# Antibody variants against a response regulator transcription factor

The target was a response regulator transcription factor from the Terrabacteria group, possibly a single domain of it.

Target sequence: MAGCRLSPREREVLGLVAEGRTNAEVAALLGISSETVKTHVSRILAKLGVQSRHQAAAWWQRKGPREPDGKEPTAGG

Starting antibody Fv, numbered sequentially along each chain: VH: QVQLVQSGAELKKPGSSVKVSCKASGYTSIYFNFNWVKQAPGQGLEWIGRILYYNGITHYNQDFKDKATLTVDKSTNTAYMELSSLRSEDTAVYYCARVYYNGKYDWGQGTLVTVSS VL: DIQMTQSPSTLSASVGDRVTITCKASENIIKDLSWYQQKPGKAPKLLIYGTSNLHTGVPSRFSGSGSGTDFTLTISSLQPDDFATYYCGQNFDSPYTFGQGTKVEVK

Structure prediction before any mutation:
């Protein structure tokens, strides 16, 4: 392991990548640029010590979900 | 283009709650989020939190975690922010904003919430 | 939290002046920085997104530059419509944060 923990944004990005979202979809969902998503993915790969987003997604399936972000989603208001 | 129209000004007593609405109109992708921003009188901008439109997942500024509750109603394309246990410090203009790729913001017109006895 | 610090807080300028406003992030935010203009009683208006991309309808006298932690908004020749308060904001990480604002006022 690279020894660096993922930032809150890096955890959000990796979670969406693990769902099969493209960089463009992640960018739209989080309100950031696709270029910034690519940067976060590159940082994630380095921090996890893996070589591809597929390997990062596999890591997430085994180890990633530790604490949920925020409040639970609610249907309609 | 997407337009965001917020509910009207509110005059509230301390201890009560308020629910501000933000209706999106126009054709939209499901890949965006609603953000809420506070601007107290004479002050700058403070991010409250965001809610993802397609699945309702929220992320809050910790300073607002116990103050604000964000929801979305997909049937009406409307986002809501409820502020609880109102105090005078909650007096502010509250903006909703659509934030999408490249950090673009489409801002609502703002809703003044005044808390006074 | 990523703190955004603007300089100066207030700037007195005349029509035709070149105006430069700086924004410094407490951490590397790469290029995930936007600039907003706000006039009294109005919602903020997006000027620049992703550090240097001019939003549709914004006059070409506005430009943005920088990366990492140091960012600049430049108005090449100030116009009467440009007297306002300017904010930078970052979307790199939560909570999203804004600079404290720079008021550009008539000299």
């Amino acid at each position: 392991m690279a020894g660096c923990r993922l930032s809150p944004r890096e955890r959000e990005v990796l979670g969406l990548v693990a769902e099969g979202r493209t960089n463009a979809e992640v960018a739209a969902l989080l309100g950031i640029s696709s270029e910034t998503v690519k940067t976060h993915v590159s940082r994630i790969l380095a921090k996890l010590g893996v070589q591809s987003r597929h390997q990062a997604a596999a890591w997430w399936q085994r180890k990633g979900p530790r604490e949920p972000d925020g409040k639970e989603p609610t249907a309609g208001g | 283009q997407v337009q965001l129209v917020q509910s009207g000004a509110e005059l509230k007593k301390p201890g009560s709650s308020v629910k501000v609405s933000c209706k999106a109109s126009g054709y939209t992708s499901i890949y965006f989020n609603f953000n809420w921003v506070k601007q107290a009188p004479g002050q700058g901008l403070e991010w409250i939190g965001r809610i993802l439109y397609y699945n309702g997942i929220t992320h809050y500024n910790q300073d607002f975690k116990d103050k604000a509750t964000l929801t979305v109603d997909k049937s009406t394309n409307t986002a809501y922010m409820e502020l609880s246990s109102l105090r005078s410090e909650d007096t502010a203009v509250y903006y909703c904003a659509r934030v999408y790729y490249n950090g673009k913001y489409d801002w609502g017109q703002g809703t003044l919430v005044t808390v006074s006895s | 939290d990523i703190q955004m610090t603007q300089s100066p807080s207030t700037l007195s300028a005349s029509v035709g002046d070149r105006v430069t406003i700086t924004c410094k992030a407490s951490e590397n935010i790469i290029k995930d920085l936007s600039w907003y203009q706000q006039k009294p009683g109005k919602a903020p208006k997006l000027l620049i997104y992703g550090t240097s991309n001019l939003h549709t309808g914004v006059p070409s006298r506005f430009s943005g530059s920088g990366s990492g932690t140091d960012f600049t908004l430049t108005i090449s020749s100030l116009q009467p419509d440009d007297f306002a308060t300017y904010y930078c904001g970052q979307n790199f990480d939560s909570p999203y944060t804004f600079g404290q604002g720079t008021k550009v006022e008539v000299k």

All structures and outcomes below reflect a computational model's picture of the interface, and none was measured in a laboratory.

## 1. VH 54 and VL 94

The mutant carrying VH Y54->T and VL S94->T was predicted to bind about as well as the starting design, which remained the reference. Threonine at VH 54 kept contact with target L29 but lost the tyrosine's hydrogen bond to E19 and packing on R21. New contacts from VH N33 and VH L52 to target L30 may have compensated. Both VL 94 residues only grazed target R9.

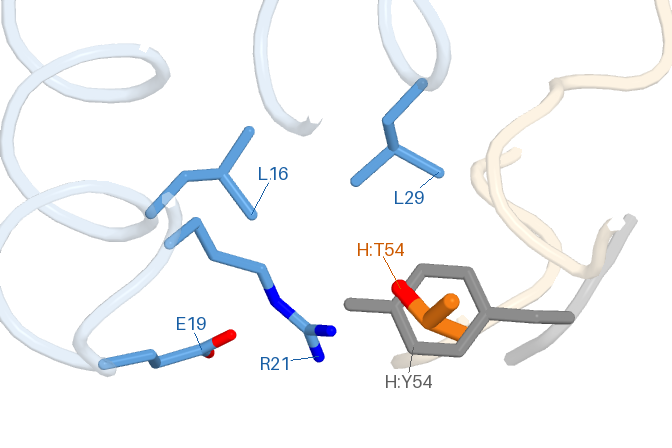
VH Y54->T near target L16, E19, R21 and L29, with the old side chain gray, the new one orange and target residues blue. The close-ups each come from a single predicted structure, whose polar contacts are dashed; the text counts only contacts that most of the models share.

## 2. VH 55 and VH 103

With VH N55->F and VH G103->Q, the modelled interaction got weaker, and the pair was dropped. VH N55 had made no stable contact, whereas VH G103 had formed a backbone hydrogen bond with target G31. Such a close approach may favor glycine, but the mutant could not be placed reliably, leaving the cause uncertain.

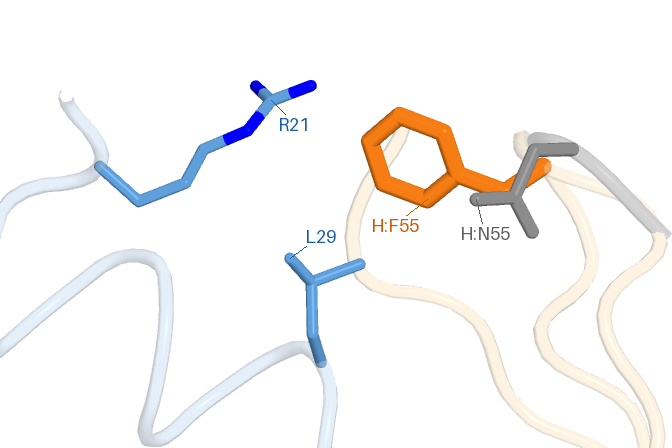
VH N55->F, laid onto the earlier pose, near target R21 and L29.

## 3. VH 33 and VH 59

VH N33->T with VH H59->W was predicted to impair binding and was discarded. Both original residues had made hydrogen bonds, the asparagine to the backbone of target L29 and the histidine to target E12. Shorter threonine and bulkier tryptophan might not reproduce them, although no trustworthy pose was available to check this.

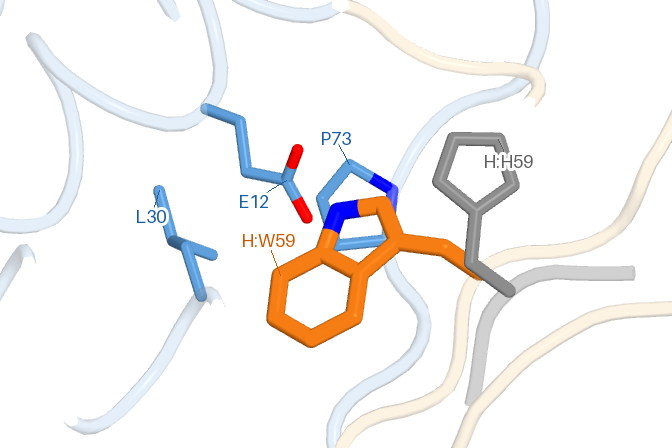
VH H59->W near target E12, L30 and P73.

## 4. VH 52 and VH 58

Swapping VH L52->I and VH T58->I left predicted binding essentially unchanged, and the reference stood. Both sites were peripheral: isoleucine at VH 52 brushed target L29 and L30, and VH 58 lost only a faint contact with target G70. Elsewhere, one hydrogen bond to the target backbone was traded for another.

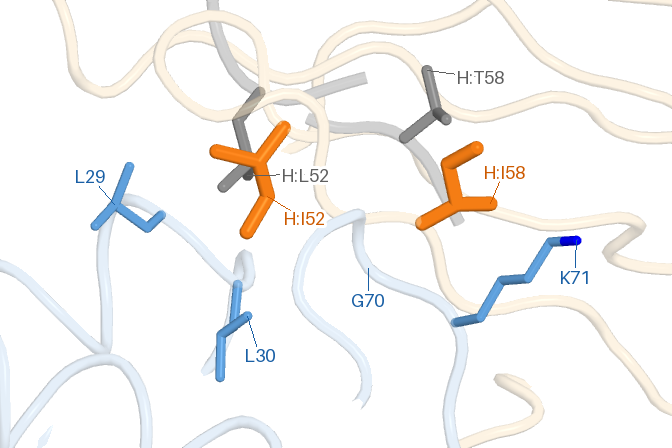
VH L52->I and VH T58->I near target L29, L30, G70 and K71.

## 5. VH 31 and VL 32

The combination of VH Y31->I and VL D32->Y scored below the reference and was set aside. VH Y31 had lain against target E25, A28 and L29, hydrogen bonding to E25, while VL D32 had rested on target T36. Losing the hydroxyl or crowding T36 could have been costly, but the mutant's placement was too uncertain to tell.

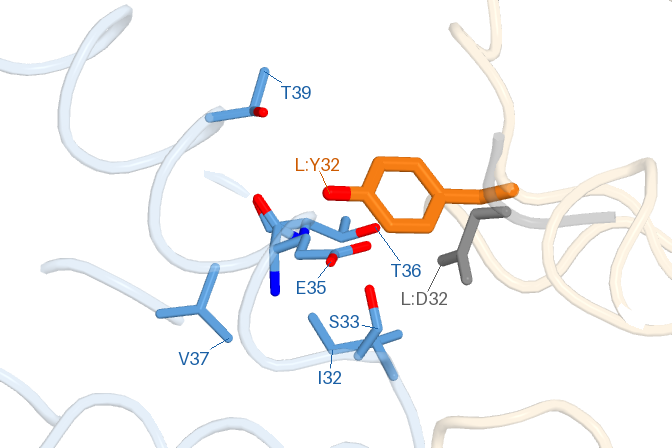
VL D32->Y, laid onto the earlier pose, near target I32, S33, E35, T36, V37 and T39.

## 6. VH 101 and VL 30

The mutant with VH Y101->P and VL I30->L was predicted to bind far more tightly and became the reference. In the third VH binding loop, tyrosine had only skimmed target A27, A28, G31 and I32, whereas proline packed against A28. VL 30 went from packing on target T39 to loosely touching E35, T36 and T39. The pose shifted, adding packing on target E12, L29 and I32. Proline may have stiffened the loop in a favorable shape, though neither swap was tested alone.

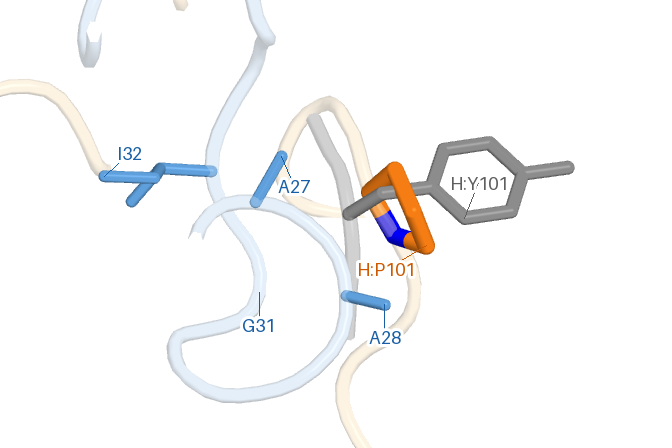
VH Y101->P near target A27, A28, G31 and I32.

## 7. VH 102 and VL 32

VH N102->K and VL D32->E were together predicted to improve binding, and both were carried forward. Lysine stayed against target S33 but lost the backbone hydrogen bond to I32. Glutamate kept aspartate's hydrogen bonds to target S33 and T36, added one to the S33 backbone, and packed on I32 and T36. A carboxylate plausibly suited this site because hydroxyls and backbone amides both donate hydrogen bonds.

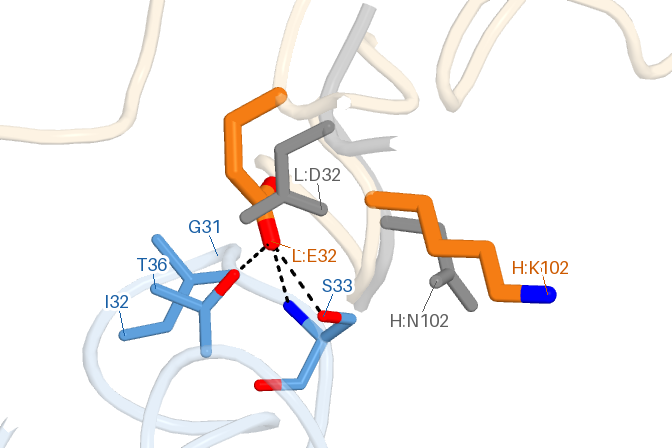
VL D32->E and VH N102->K near target G31, I32, S33 and T36.

## 8. VL 32 and VL 96

VL E32->D with VL Y96->I scored level with the reference and was not adopted. Aspartate reproduced all of glutamate's contacts, suggesting that the acidic group mattered more than its reach. Isoleucine lost the tyrosine's hydrogen bonds to target R9 and the L30 backbone. New contacts, including a hydrogen bond from VH N55 to target E19, may have offset this.

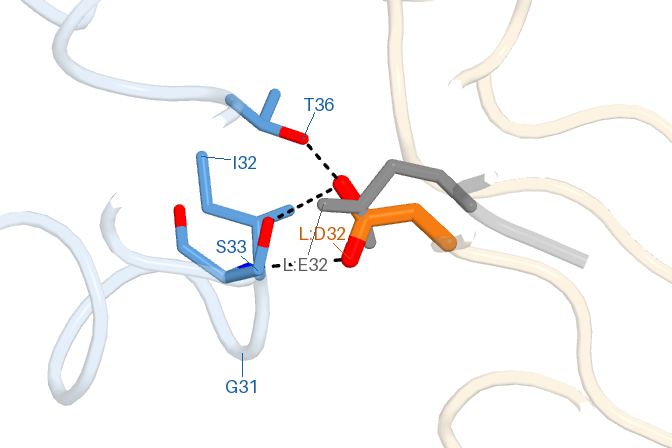
VL E32->D near target G31, I32, S33 and T36.

## 9. VH 100, VL 91 and VL 94

The modelled interaction got stronger with VH Y100->R, VL N91->S and VL S94->L, and this mutant became the reference. VH 100 remained marginal, beside target G31. VL 91 kept its backbone hydrogen bond to target R9 but lost its bond to G31. At VL 94, leucine exchanged serine's hydrogen bonds to target R9 and E12 for packing on P8, while neighboring VL D93 gained a hydrogen bond to target S7. Covering the nonpolar proline ring may have helped, but credit could not be divided among the swaps.

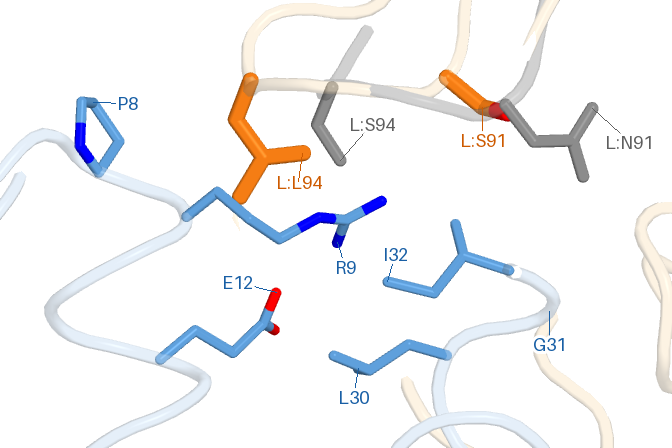
VL N91->S and VL S94->L near target P8, R9, E12, L30, G31 and I32.

## 10. VH 101 and VL 94

Introducing VH P101->R and VL L94->T gave a mutant predicted to bind much worse, and it was rejected. Arginine still packed on target A28 and also reached A27, but lacked proline's rigidity. Threonine lost the packing on target P8, and VL D93 and VL Y96 lost contacts around target S7 and R9. Either a looser VH loop or this weakened VL patch could have been responsible.

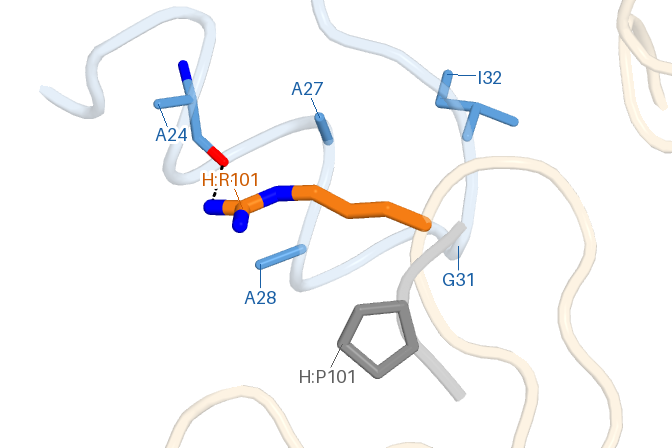
VH P101->R near target A24, A27, A28, G31 and I32.

## 11. VH 102 and VL 92

VH K102->S paired with VL F92->E was predicted to bind more weakly, so the reference was retained. Serine gained a backbone hydrogen bond to target G31, which lysine had merely brushed. Glutamate hydrogen bonded to target H40 but gave up the phenyl ring's packing on T36, H40 and R43, and formed no salt bridge with R43. The lost packing probably outweighed the polar gains.

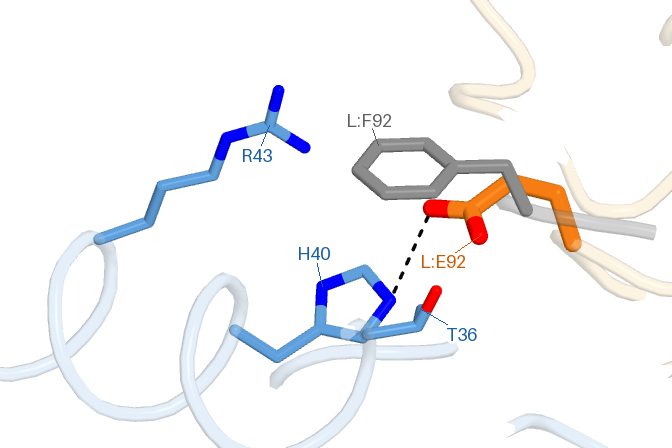
VL F92->E near target T36, H40 and R43.

## 12. VH 56 and VL 91

VH G56->D and VL S91->N made no appreciable difference to predicted binding and were not kept. Aspartate made only a glancing contact with target A75, where glycine had made none. VL 91 bonded to target R9 through its backbone with either side chain, which suggested that serine had contributed little to the gain in mutant 9.

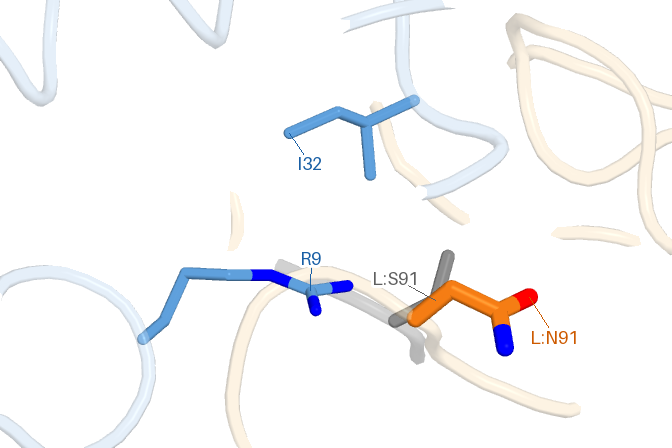
VL S91->N near target R9 and I32.

## 13. VH 54 and VL 94

With VH Y54->E and VL L94->T, the mutant scored far below the reference and was abandoned. Glutamate formed a salt bridge with target R21, at the cost of tyrosine's hydrogen bond to E19 and packing on R21 and L29. Threonine again lost target P8. Because mutant 1 had tolerated losing this tyrosine, and mutant 10 had shared the VL swap, suspicion fell on removing the leucine, although an acid near target E19 might also have hurt.

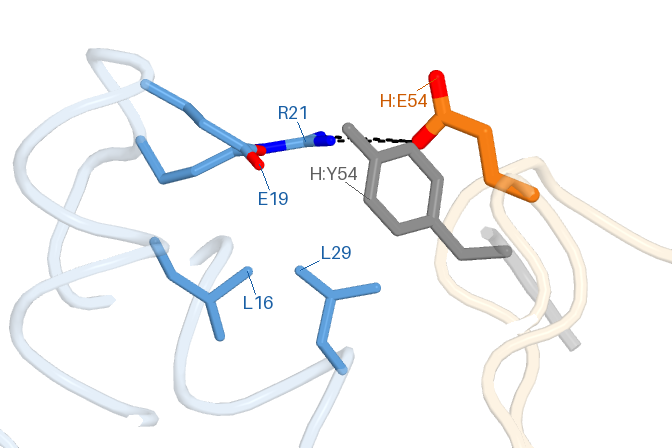
VH Y54->E near target L16, E19, R21 and L29.

## 14. VH 31 and VL 32

The modelled interaction became much weaker after VH Y31->N and VL E32->K, and neither swap was kept. Asparagine lost the tyrosine's packing on target A28 and L29. Lysine paired with target E35 but abandoned the contacts with I32, S33 and T36, and the antibody adopted a different pose. One salt bridge apparently could not replace both anchors.

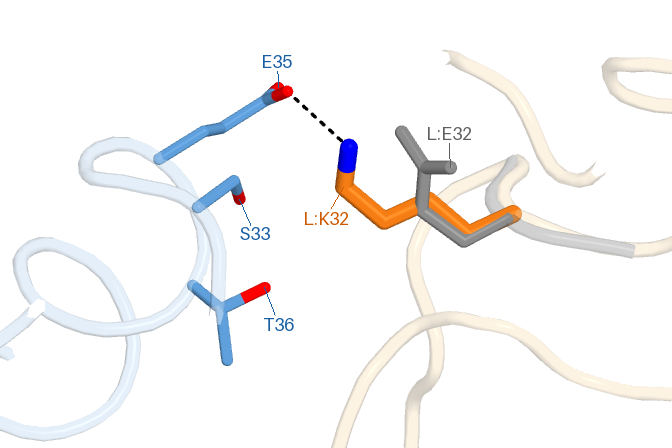
VL E32->K near target S33, E35 and T36, with the old binder laid onto the new pose.

## 15. VL 30 and VL 92

VL L30->F with VL F92->S was predicted to impair binding severely and was discarded. Serine kept the backbone hydrogen bond to target R9 but lost the one to H40, along with the packing on T36, H40 and R43. The new phenylalanine at VL 30 covered target T39 and R43, where leucine had covered T36 and T39. As in mutant 11, the ring at VL 92 seemed hard to replace.

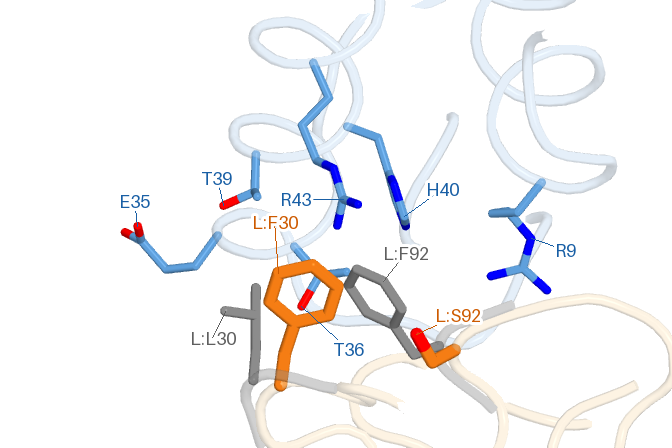
VL F92->S and VL L30->F near target R9, E35, T36, T39, H40 and R43.

## 16. VH 31 and VH 56

The mutant bearing VH Y31->L and VH G56->W was predicted to bind worse and did not displace the reference. Leucine preserved the packing on target A28 and L29 and added E25, while tryptophan, like glycine, made no lasting contact. The contacts did not explain the decline.

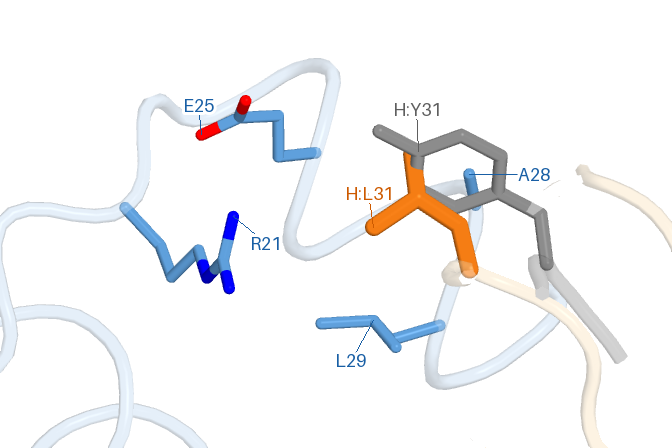
VH Y31->L near target R21, E25, A28 and L29.

## What the predictions favored

Mutant 9 was the best design overall, with a confidently modelled interface and far better predicted binding than the start. It combined VH Y100->R, Y101->P and N102->K with VL I30->L, D32->E, N91->S and S94->L.

Its sequence was: VH: QVQLVQSGAELKKPGSSVKVSCKASGYTSIYFNFNWVKQAPGQGLEWIGRILYYNGITHYNQDFKDKATLTVDKSTNTAYMELSSLRSEDTAVYYCARVRPKGKYDWGQGTLVTVSS VL: DIQMTQSPSTLSASVGDRVTITCKASENILKELSWYQQKPGKAPKLLIYGTSNLHTGVPSRFSGSGSGTDFTLTISSLQPDDFATYYCGQSFDLPYTFGQGTKVEVK

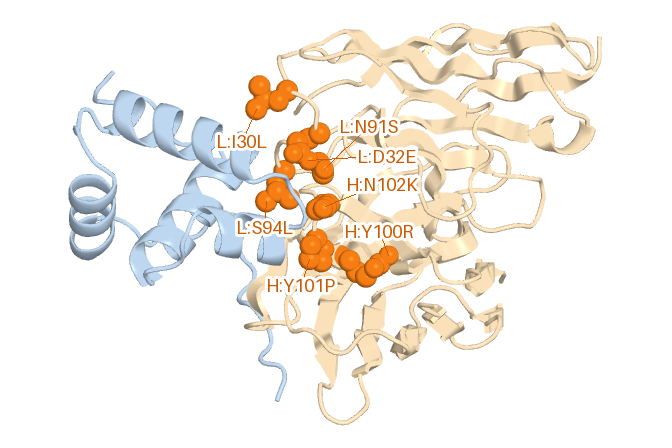
The final complex, with the target pale blue, the binder pale orange and side chains differing from the start as orange spheres.

Although swaps were always tested in combination, the predictions favored nonpolar packing at three sites: phenylalanine at VL 92 on target T36, H40 and R43, leucine at VL 94 on target P8, and proline at VH 101 with tyrosine at VH 31 around target A28 and L29. They also favored an acid at VL 32 to accept hydrogen bonds from target S33 and T36.

Supporting contacts came from VH R50 pairing with target E12, VH N33 and VH G103 bonding to the target backbone, and VL residues 91 to 93 bonding to target R9. The tyrosines at VH 54 and VL 96 added contacts but appeared more replaceable.

The predictions argued against polar replacements for VL F92 or VL L94, lysine or tyrosine at VL 32, and removing VH P101 or VH Y31. Mutants that gave up broad packing while gaining a lone salt bridge were expected to bind much worse.